The target was a prefoldin alpha subunit from Fungi incertae sedis: MSEPLFINPQIRKYESFVNDRLRKDLEKVLEERDKLYEQIAQLLQLRNQIHVIQKQSQGEMKTMMDVGCDFFMKARIPDTSKIILNVGSNIFVEMPLDDAIKFLEKKEKTLEGQTEKWTNRASEIRAHIKLVLKAISELLQLSE

The starting binder was a nanobody (VHH) of 112 residues: EVQLVESGGGLVQAGGSLRLSCVASGIDLSLAMMAWYRQPPGNERDWVATIFDGDTLYADSVKGRFTVSRDNAKNTLYLQMNSLEPEDTATYYCWDFFRRIWGQGTLVTVSS

The two are predicted to dock like this:
């Protein structure tokens, strides 16, 4: 038996709304959240490196500096008590290591709050998708 | 021309109730996916409730206190708000998902 074609336009409209609008909105929201996750990961890595410097350091540090093309030079950092951080808008501030850790922890907490907002928006969009898909399923049942 | 006009906002004490209306013109509300959003002072708009095809969804913050409904004969969307709290203070907007149209908003103030 051939399928009834007269129901397809309404189902197609709802499918287009889900695929071309709601799913695209969800992708945008998840992309924005993923950018924040990447920033948080970078801050956590920096904070861990500052902790390593605090535990290893005797006020100075020796390291190998990459100068490009697989060439390295020995470098001496004569004072590891302070670090220069980008605190936003390319403004660099020198501060003690303990203050840098506190700044990074505060920034991490702020970014985590922002990821929660994006996660909540994603959940709302998913609920709306489910609602429209339920309507499509009901229309398909009527077509028998 | 498609228009959404909210009304019914005002000042109410905590624990009180209020019913908001959104009158639609130029669209058939029975076929629409409609929502209520609210914008607290100094904040972004937050989703409150959605109604589509006989089903409803609610934000966790309003579940059990707010009820969205519609009257297709009057082409009007309603939001019944019970057990109001000061954090419910906001400008309330109705929203048409398909046409991406906002109303002008109605202010609700809940005093403690």
């Amino acid at each position: 038996m051939s399928e009834p074609l007269f129901i397809n336009p309404q189902i197609r409209k709802y499918e287009s709304f889900v695929n071309d609008r709601l799913r695209k909105d969800l992708e945008k929201v998840l992309e924005e959240r993923d950018k924040l996750y990447e920033q948080i990961a970078q801050l956590l890595q920096l904070r861990n490196q500052i902790h390593v410097i605090q535990k290893q350091s005797q006020g100075e540090m020796k390291t190998m500096m990459d100068v490009g093309c697989d060439f390295f030079m020995k470098a001496r950092i004569p004072d590891t008590s302070k670090i220069i951080l980008n605190v936003g808008s390319n403004i660099f501030v020198e501060m003690p290591l303990d203050d840098a850790i506190k700044f990074l922890e505060k920034k991490e907490k702020t970014l985590e709050g922002q990821t929660e907002k994006w996660t909540n928006r994603a959940s709302e969009i998913r609920a709306h998708i489910k609602l429209v898909l339920k309507a499509i399923s009901e229309l398909l049942q009527l077509s028998e | 021309e498609v228009q959404l006009v909210e009304s019914g906002g005002g000042l109410v004490q905590a624990g009180g109730s209020l019913r908001l209306s959104c009158v639609a013109s130029g669209i058939d509300l029975s076929l629409a996916m409609m929502a209520w959003y609210r914008q607290p002072p100094g904040n972004e708009r937050d989703w409150v409730a959605t109604i589509f095809d006989g089903d409803t969804l609610y934000a966790d913050s309003v579940k059990g206190r707010f009820t969205v409904s519609r009257d297709n004969a009057k082409n009007t969307l309603y939001l019944q708000m019970n057990s109001l709290e000061p954090e419910d203070t906001a400008t309330y907007y109705c929203w048409d998902f398909f046409r991406r149209i906002w109303g002008q908003g109605t202010l609700v103030t809940v005093s403690s």

The site lay on target helices, where Y14, F17, H128, L131, V132 and A135 formed a largely apolar patch bordered by the charged R21, E124, K134 and E138. The nanobody's CDR2 covered the area around target L131, while its M33 in CDR1 and F97 and F98 in CDR3 gathered around target F17. Its framework W47 rested on target E124 and H128.

Every structure and outcome here reflects how a predictive model saw the interface, and none was measured at the bench. Residues are numbered sequentially along each chain, not by an antibody scheme. Each mutant was built on, and compared with, the best design so far, called the parent.

F52L, in CDR2, was predicted to improve binding. The phenylalanine had sat among target Y14, L131, V132 and A135, and the leucine touched the same residues. The contacts alone therefore did not explain the gain, though a smaller, more flexible hydrophobic side chain may have fitted this space more comfortably than a flat ring. This mutant became the parent.

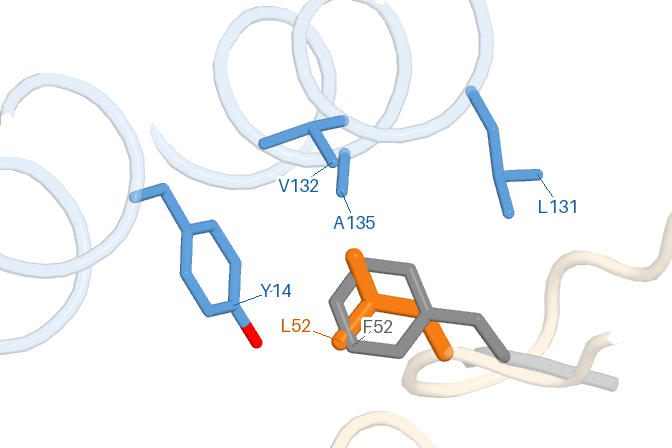
F52L is shown with the old side chain in gray, the new one in orange, and target Y14, L131, V132 and A135 in blue. Dashes in these pictures mark polar contacts in a single prediction; the discussion ignores those that don't recur across predictions.

L52W/T56F was predicted to be strongly deleterious. Binder L52 had occupied the apolar patch, whereas T56 had only grazed target L131, and the mutant could not be placed reliably on the target. Crowding by the large indole was a plausible cause, but the two replacements were not tested apart.

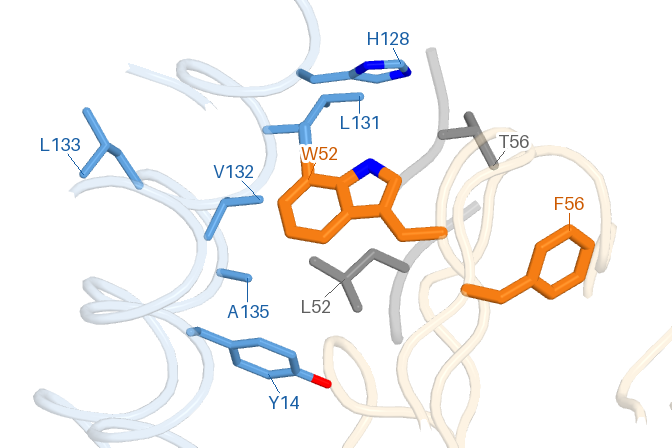
L52W/T56F is shown with target Y14, H128, L131, V132, L133 and A135.

The prediction for D55T was neutral, and the parent was kept. This CDR2 aspartate had formed a salt bridge with target K134 while lying close to the like charge of target E138. Threonine gave up both and leaned on target L131, and binder D53 picked up packing against target Y14. Losing an attraction and a repulsion together may have roughly evened out.

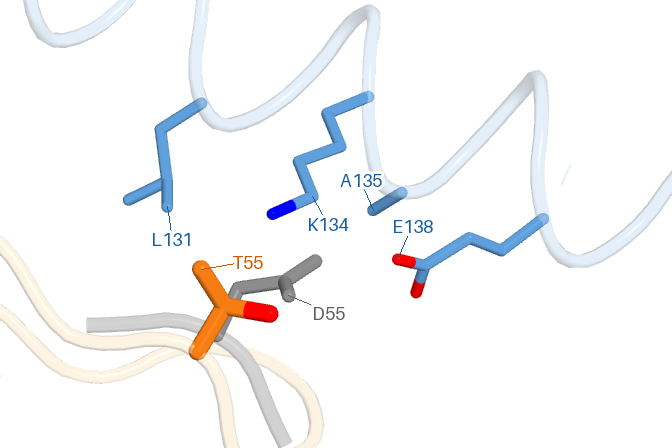
D55T is shown beside target L131, K134, A135 and E138.

L57T was predicted to impair binding severely. The CDR2 leucine had lain across target A127, H128 and L131, and with threonine no dependable complex emerged. A short side chain bearing a hydroxyl was probably a poor cover for this mostly apolar stretch of helix.

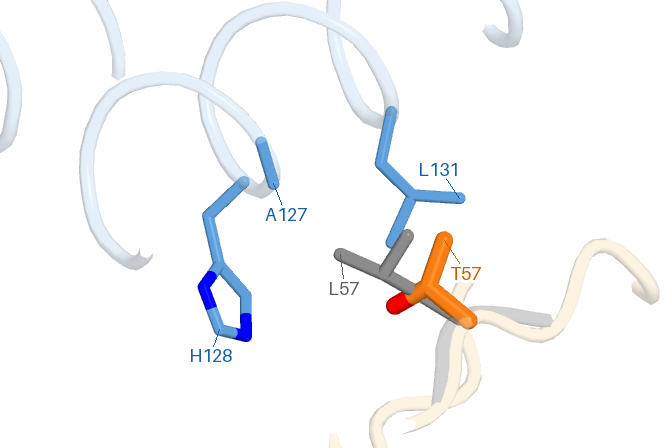
L57T is laid onto the parent's pose, with target A127, H128 and L131.

Together, D55V/F97H were predicted to be very harmful. In the parent, D55 had paired with target K134, and F97 had pressed against target F17 and H128 while making a backbone hydrogen bond to target R21. The mutant's position was too uncertain for new contacts to be read. With both CDR2 and CDR3 altered, neither replacement could be blamed alone.

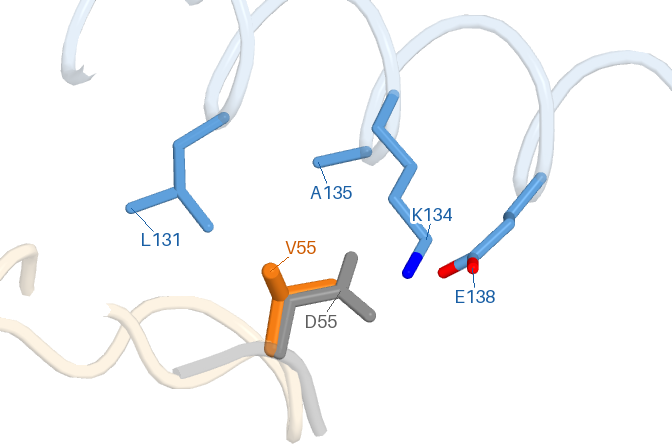
D55V is overlaid on the parent's pose, with target L131, K134, A135 and E138.

For T50H/D53P, both in CDR2, a large loss of binding was predicted. Binder T50 had hydrogen-bonded to target H128 and nestled against it and L131, while binder D53 had hydrogen-bonded to target Y14. No trustworthy arrangement was found for the mutant. Histidine may have been too bulky next to the target's own histidine, or proline may have distorted the loop.

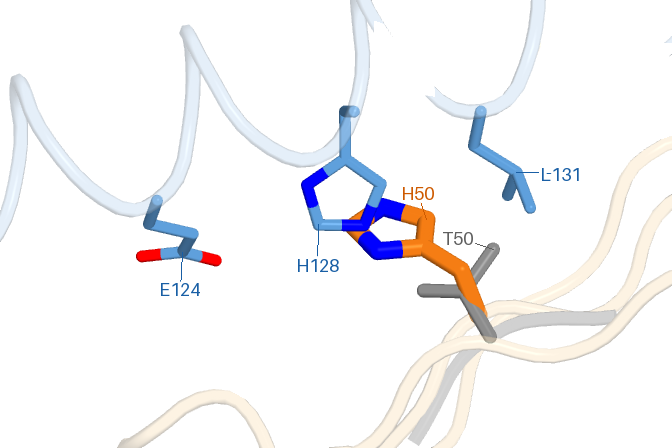
T50H is superimposed on the parent's pose, with target E124, H128 and L131.

D53L/G54S was predicted to be beneficial. Binder position 53 traded its hydrogen bond with target Y14 for hydrophobic contact with target A135 and L139. The neighboring glycine had had no steady partner, and the serine hydrogen-bonded to target E138. In CDR1, L31 also gained contact with target Q10 and a backbone hydrogen bond to target Y14.

The pair appeared to extend the apolar contact along the helix while offering the target's glutamate a hydroxyl and removing a nearby negative charge. How the benefit divided between them was unknown. Both were carried forward, with F52L, in the new parent.

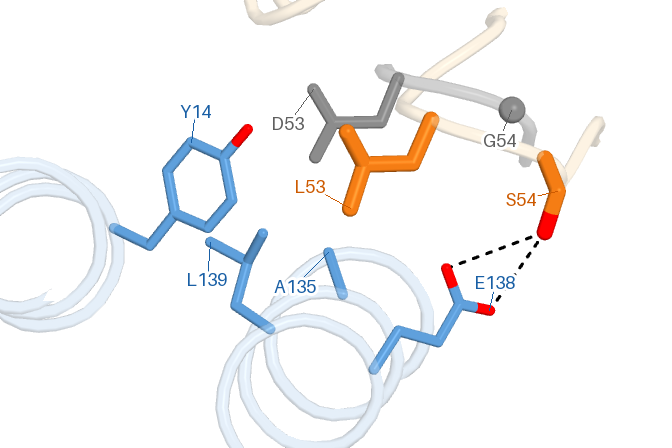
D53L/G54S is shown with target Y14, A135, E138 and L139.

L52P was predicted to be highly deleterious. The leucine's contacts with target Y14, L131, V132 and A135 gave way to a complex with no well-defined geometry. Proline has less reach than leucine and restricts the backbone, so it may have both vacated the patch and bent CDR2.

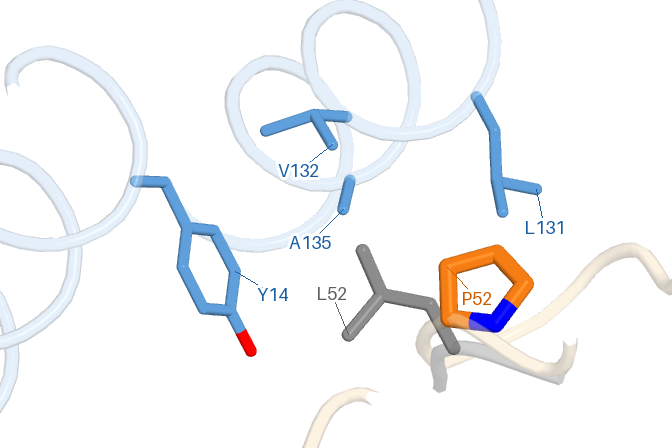
L52P is laid onto the parent's pose, with target Y14, L131, V132 and A135.

T50S/L57M was predicted to be harmless, but brought no gain and was not kept. Serine preserved the hydrogen bond to target H128 without the threonine's packing. Methionine stayed on target L131 but shifted from A127 and H128 toward K130 and K134.

Elsewhere, binder Y37 gained a hydrogen bond to target E124, and binder W47 and L53 reached target A127 and E138, respectively. The salt bridges from binder E44 to target R121 and from binder D55 to target K134 were lost. The interface seemed to have exchanged one set of contacts for another of similar worth.

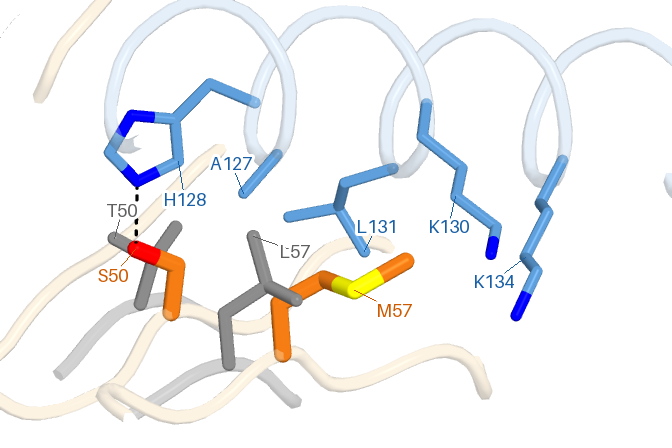
T50S/L57M is shown with target A127, H128, K130, L131 and K134.

T50S/D55L left predicted binding about the same, and the parent stood. Serine again held the hydrogen bond to target H128. The new leucine could not form the salt bridge but spread over target L131, K134, A135 and E138, while binder L52 lost touch with target L131. Extra hydrophobic contact at this edge apparently did no more than make up for what was lost.

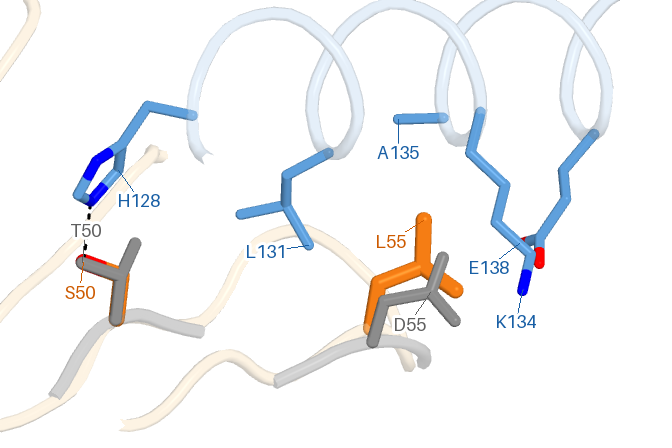
T50S/D55L is shown with target H128, L131, K134, A135 and E138.

A severe impairment of binding was predicted for L52Y. Tyrosine still touched target Y14, L131 and A135 and even added a hydrogen bond to Y14, but it lost target V132. CDR1 suffered too, as L31 let go of target Q10 and Y14, and M33 of target F17. Since phenylalanine had been accommodated here in the starting design, the added hydroxyl may have forced a shift that cost more than its hydrogen bond returned.

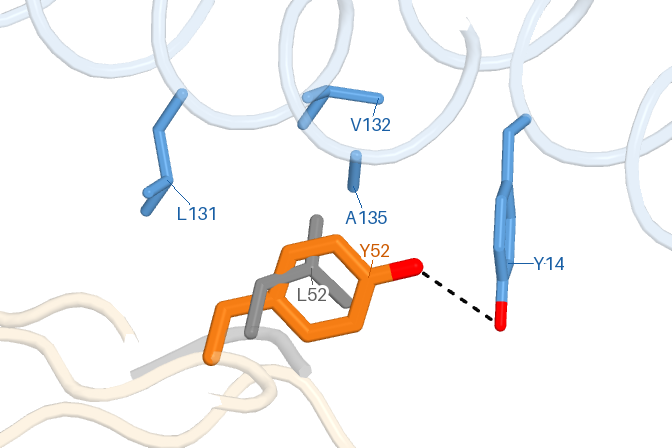
L52Y is shown among target Y14, L131, V132 and A135.

S54N/L57N was predicted to be very harmful. It replaced both the serine bonded to target E138 and the leucine covering target A127, H128 and L131, and the binder no longer settled into a credible position. A polar residue at binder position 57 was the likelier culprit, given L57T, although S54N may have contributed.

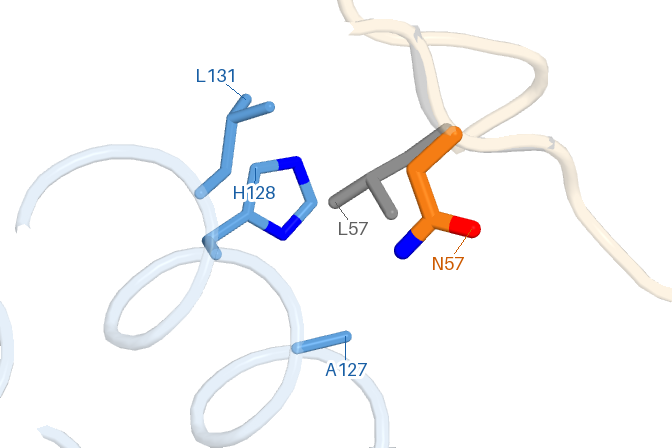
L57N is overlaid on the parent's pose, with target A127, H128 and L131.

L52R was predicted to be strongly deleterious. Where leucine had fitted among target Y14, L131, V132 and A135, arginine yielded no reliable model of the complex. Burying a long, charged side chain among these uncharged residues would be expected to cost both space and hydration.

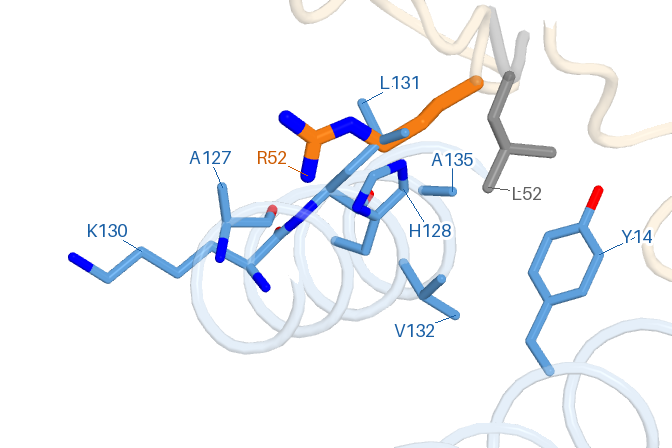
L52R is superimposed on the parent's pose, with target Y14, A127, H128, K130, L131, V132 and A135.

In CDR1, L31I was predicted to be neutral and was not adopted. Isoleucine kept the contact with target Q10 and the hydrogen bond to target Y14, which binder L53 now also touched. That hydrogen bond ran through the backbone, which may explain why swapping one isomer for the other mattered so little.

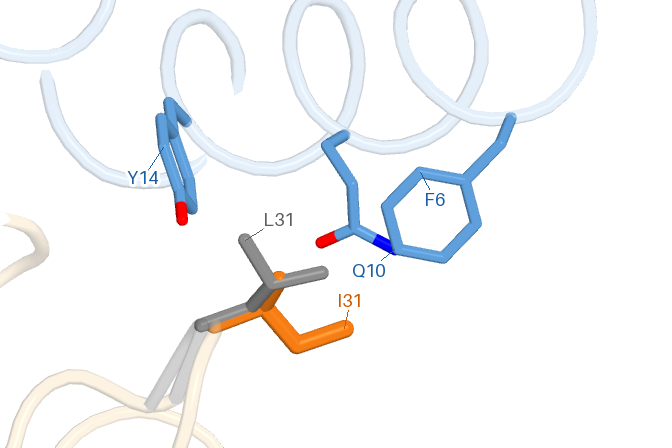
L31I is shown beside target F6, Q10 and Y14.

D55T, this time on the parent carrying L53 and S54, was again predicted to be harmless. Threonine lay against target L131 and K134, with neither the salt bridge to K134 nor the repulsion from E138, and binder L53 gained contact with target E138. The salt bridge thus looked dispensable in both backgrounds. The parent was unchanged.

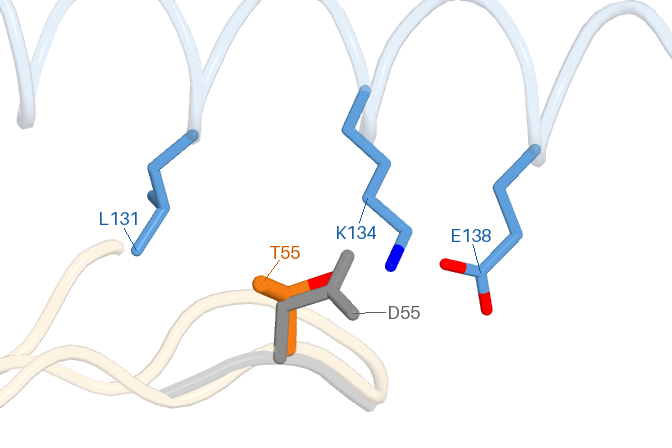
D55T is shown with target L131, K134 and E138.

T50F/T56G was predicted to impair binding greatly, and left the binder's placement unresolved. Phenylalanine could not supply the hydrogen bond that binder T50 had made to target H128, and it needed far more room. Binder T56 had only brushed target L131, but glycine there could have loosened the loop, so the cause remained ambiguous.

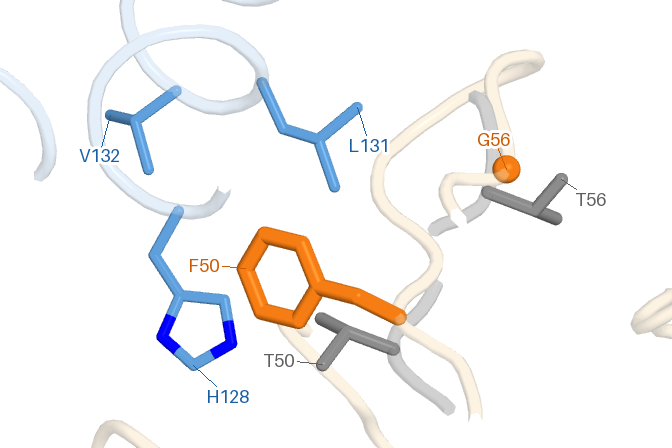
T50F/T56G is shown with target H128, L131 and V132.

D55A/F97H came out neutral in the prediction and was not retained. Alanine touched target L131 in place of K134. Histidine stayed on target F17 but lacked the phenylalanine's contacts with target H128 and R21. Binder L53 gained packing and S54 a backbone hydrogen bond with target E138, while binder L52 lost target L131.

Histidine could therefore be tolerated at binder position 97. The poor prediction for D55V/F97H may have reflected the valine, the combination, or the earlier parent's lack of L53 and S54.

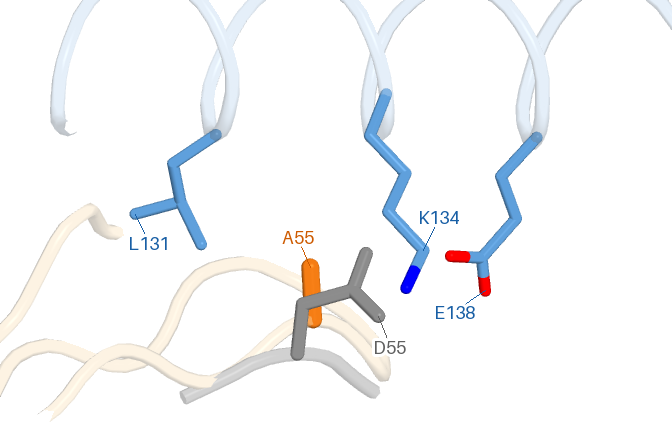
D55A is shown beside target L131, K134 and E138.

L57V was predicted to be harmless, without displacing the parent. Valine kept target L131 but no longer reached A127 or H128. Binder Y37 gained a hydrogen bond to target E124 and binder L53 a contact with target E138, while binder D55 lost its salt bridge. Valine and threonine are nearly the same shape, so the contrast with L57T pointed to polarity more than size, although the two were made on different parents.

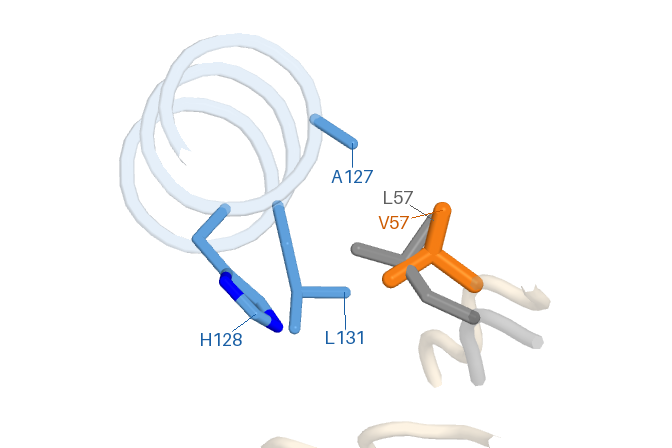
L57V is shown with target A127, H128 and L131.

The best design overall was F52L/D53L/G54S, with a confidently modelled interface and much better predicted binding than the start: EVQLVESGGGLVQAGGSLRLSCVASGIDLSLAMMAWYRQPPGNERDWVATILLSDTLYADSVKGRFTVSRDNAKNTLYLQMNSLEPEDTATYYCWDFFRRIWGQGTLVTVSS

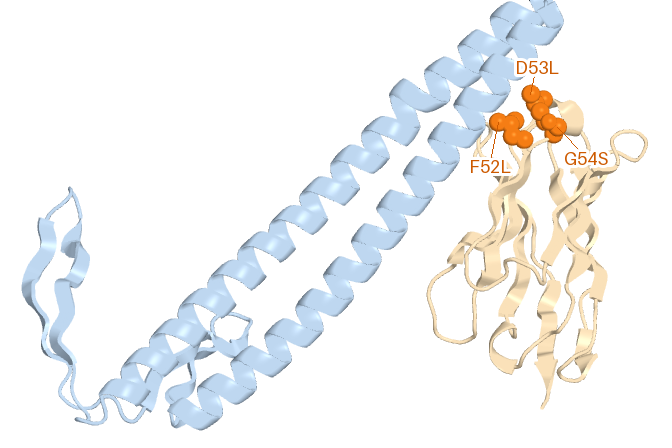
The whole final complex is shown with the target in pale blue, the binder in pale orange, and the side chains of F52L/D53L/G54S as orange spheres.

Against this target, the predictions favored a CDR2 that laid aliphatic side chains along the helix from target A127 to L139. Binder position 52 did best with leucine, and position 57 accepted leucine, valine or, in a double mutant, methionine. Leucine at 53 together with serine at 54 extended the interface to target L139 and E138. Binder position 50 suited a small hydroxyl residue, threonine or serine, able to hydrogen-bond to target H128. Binder M33, W47, F97 and F98 supplied further packing around target F17 and H128, though of these only F97 was varied.

Binder position 55 was comparatively permissive and did not need its charge, and position 31 took either leucine or isoleucine. The predictions argued against tyrosine, proline or arginine at 52 and against small polar residues at 57. Tryptophan at 52 and rings at 50 also looked best avoided, although that evidence came only from double mutants.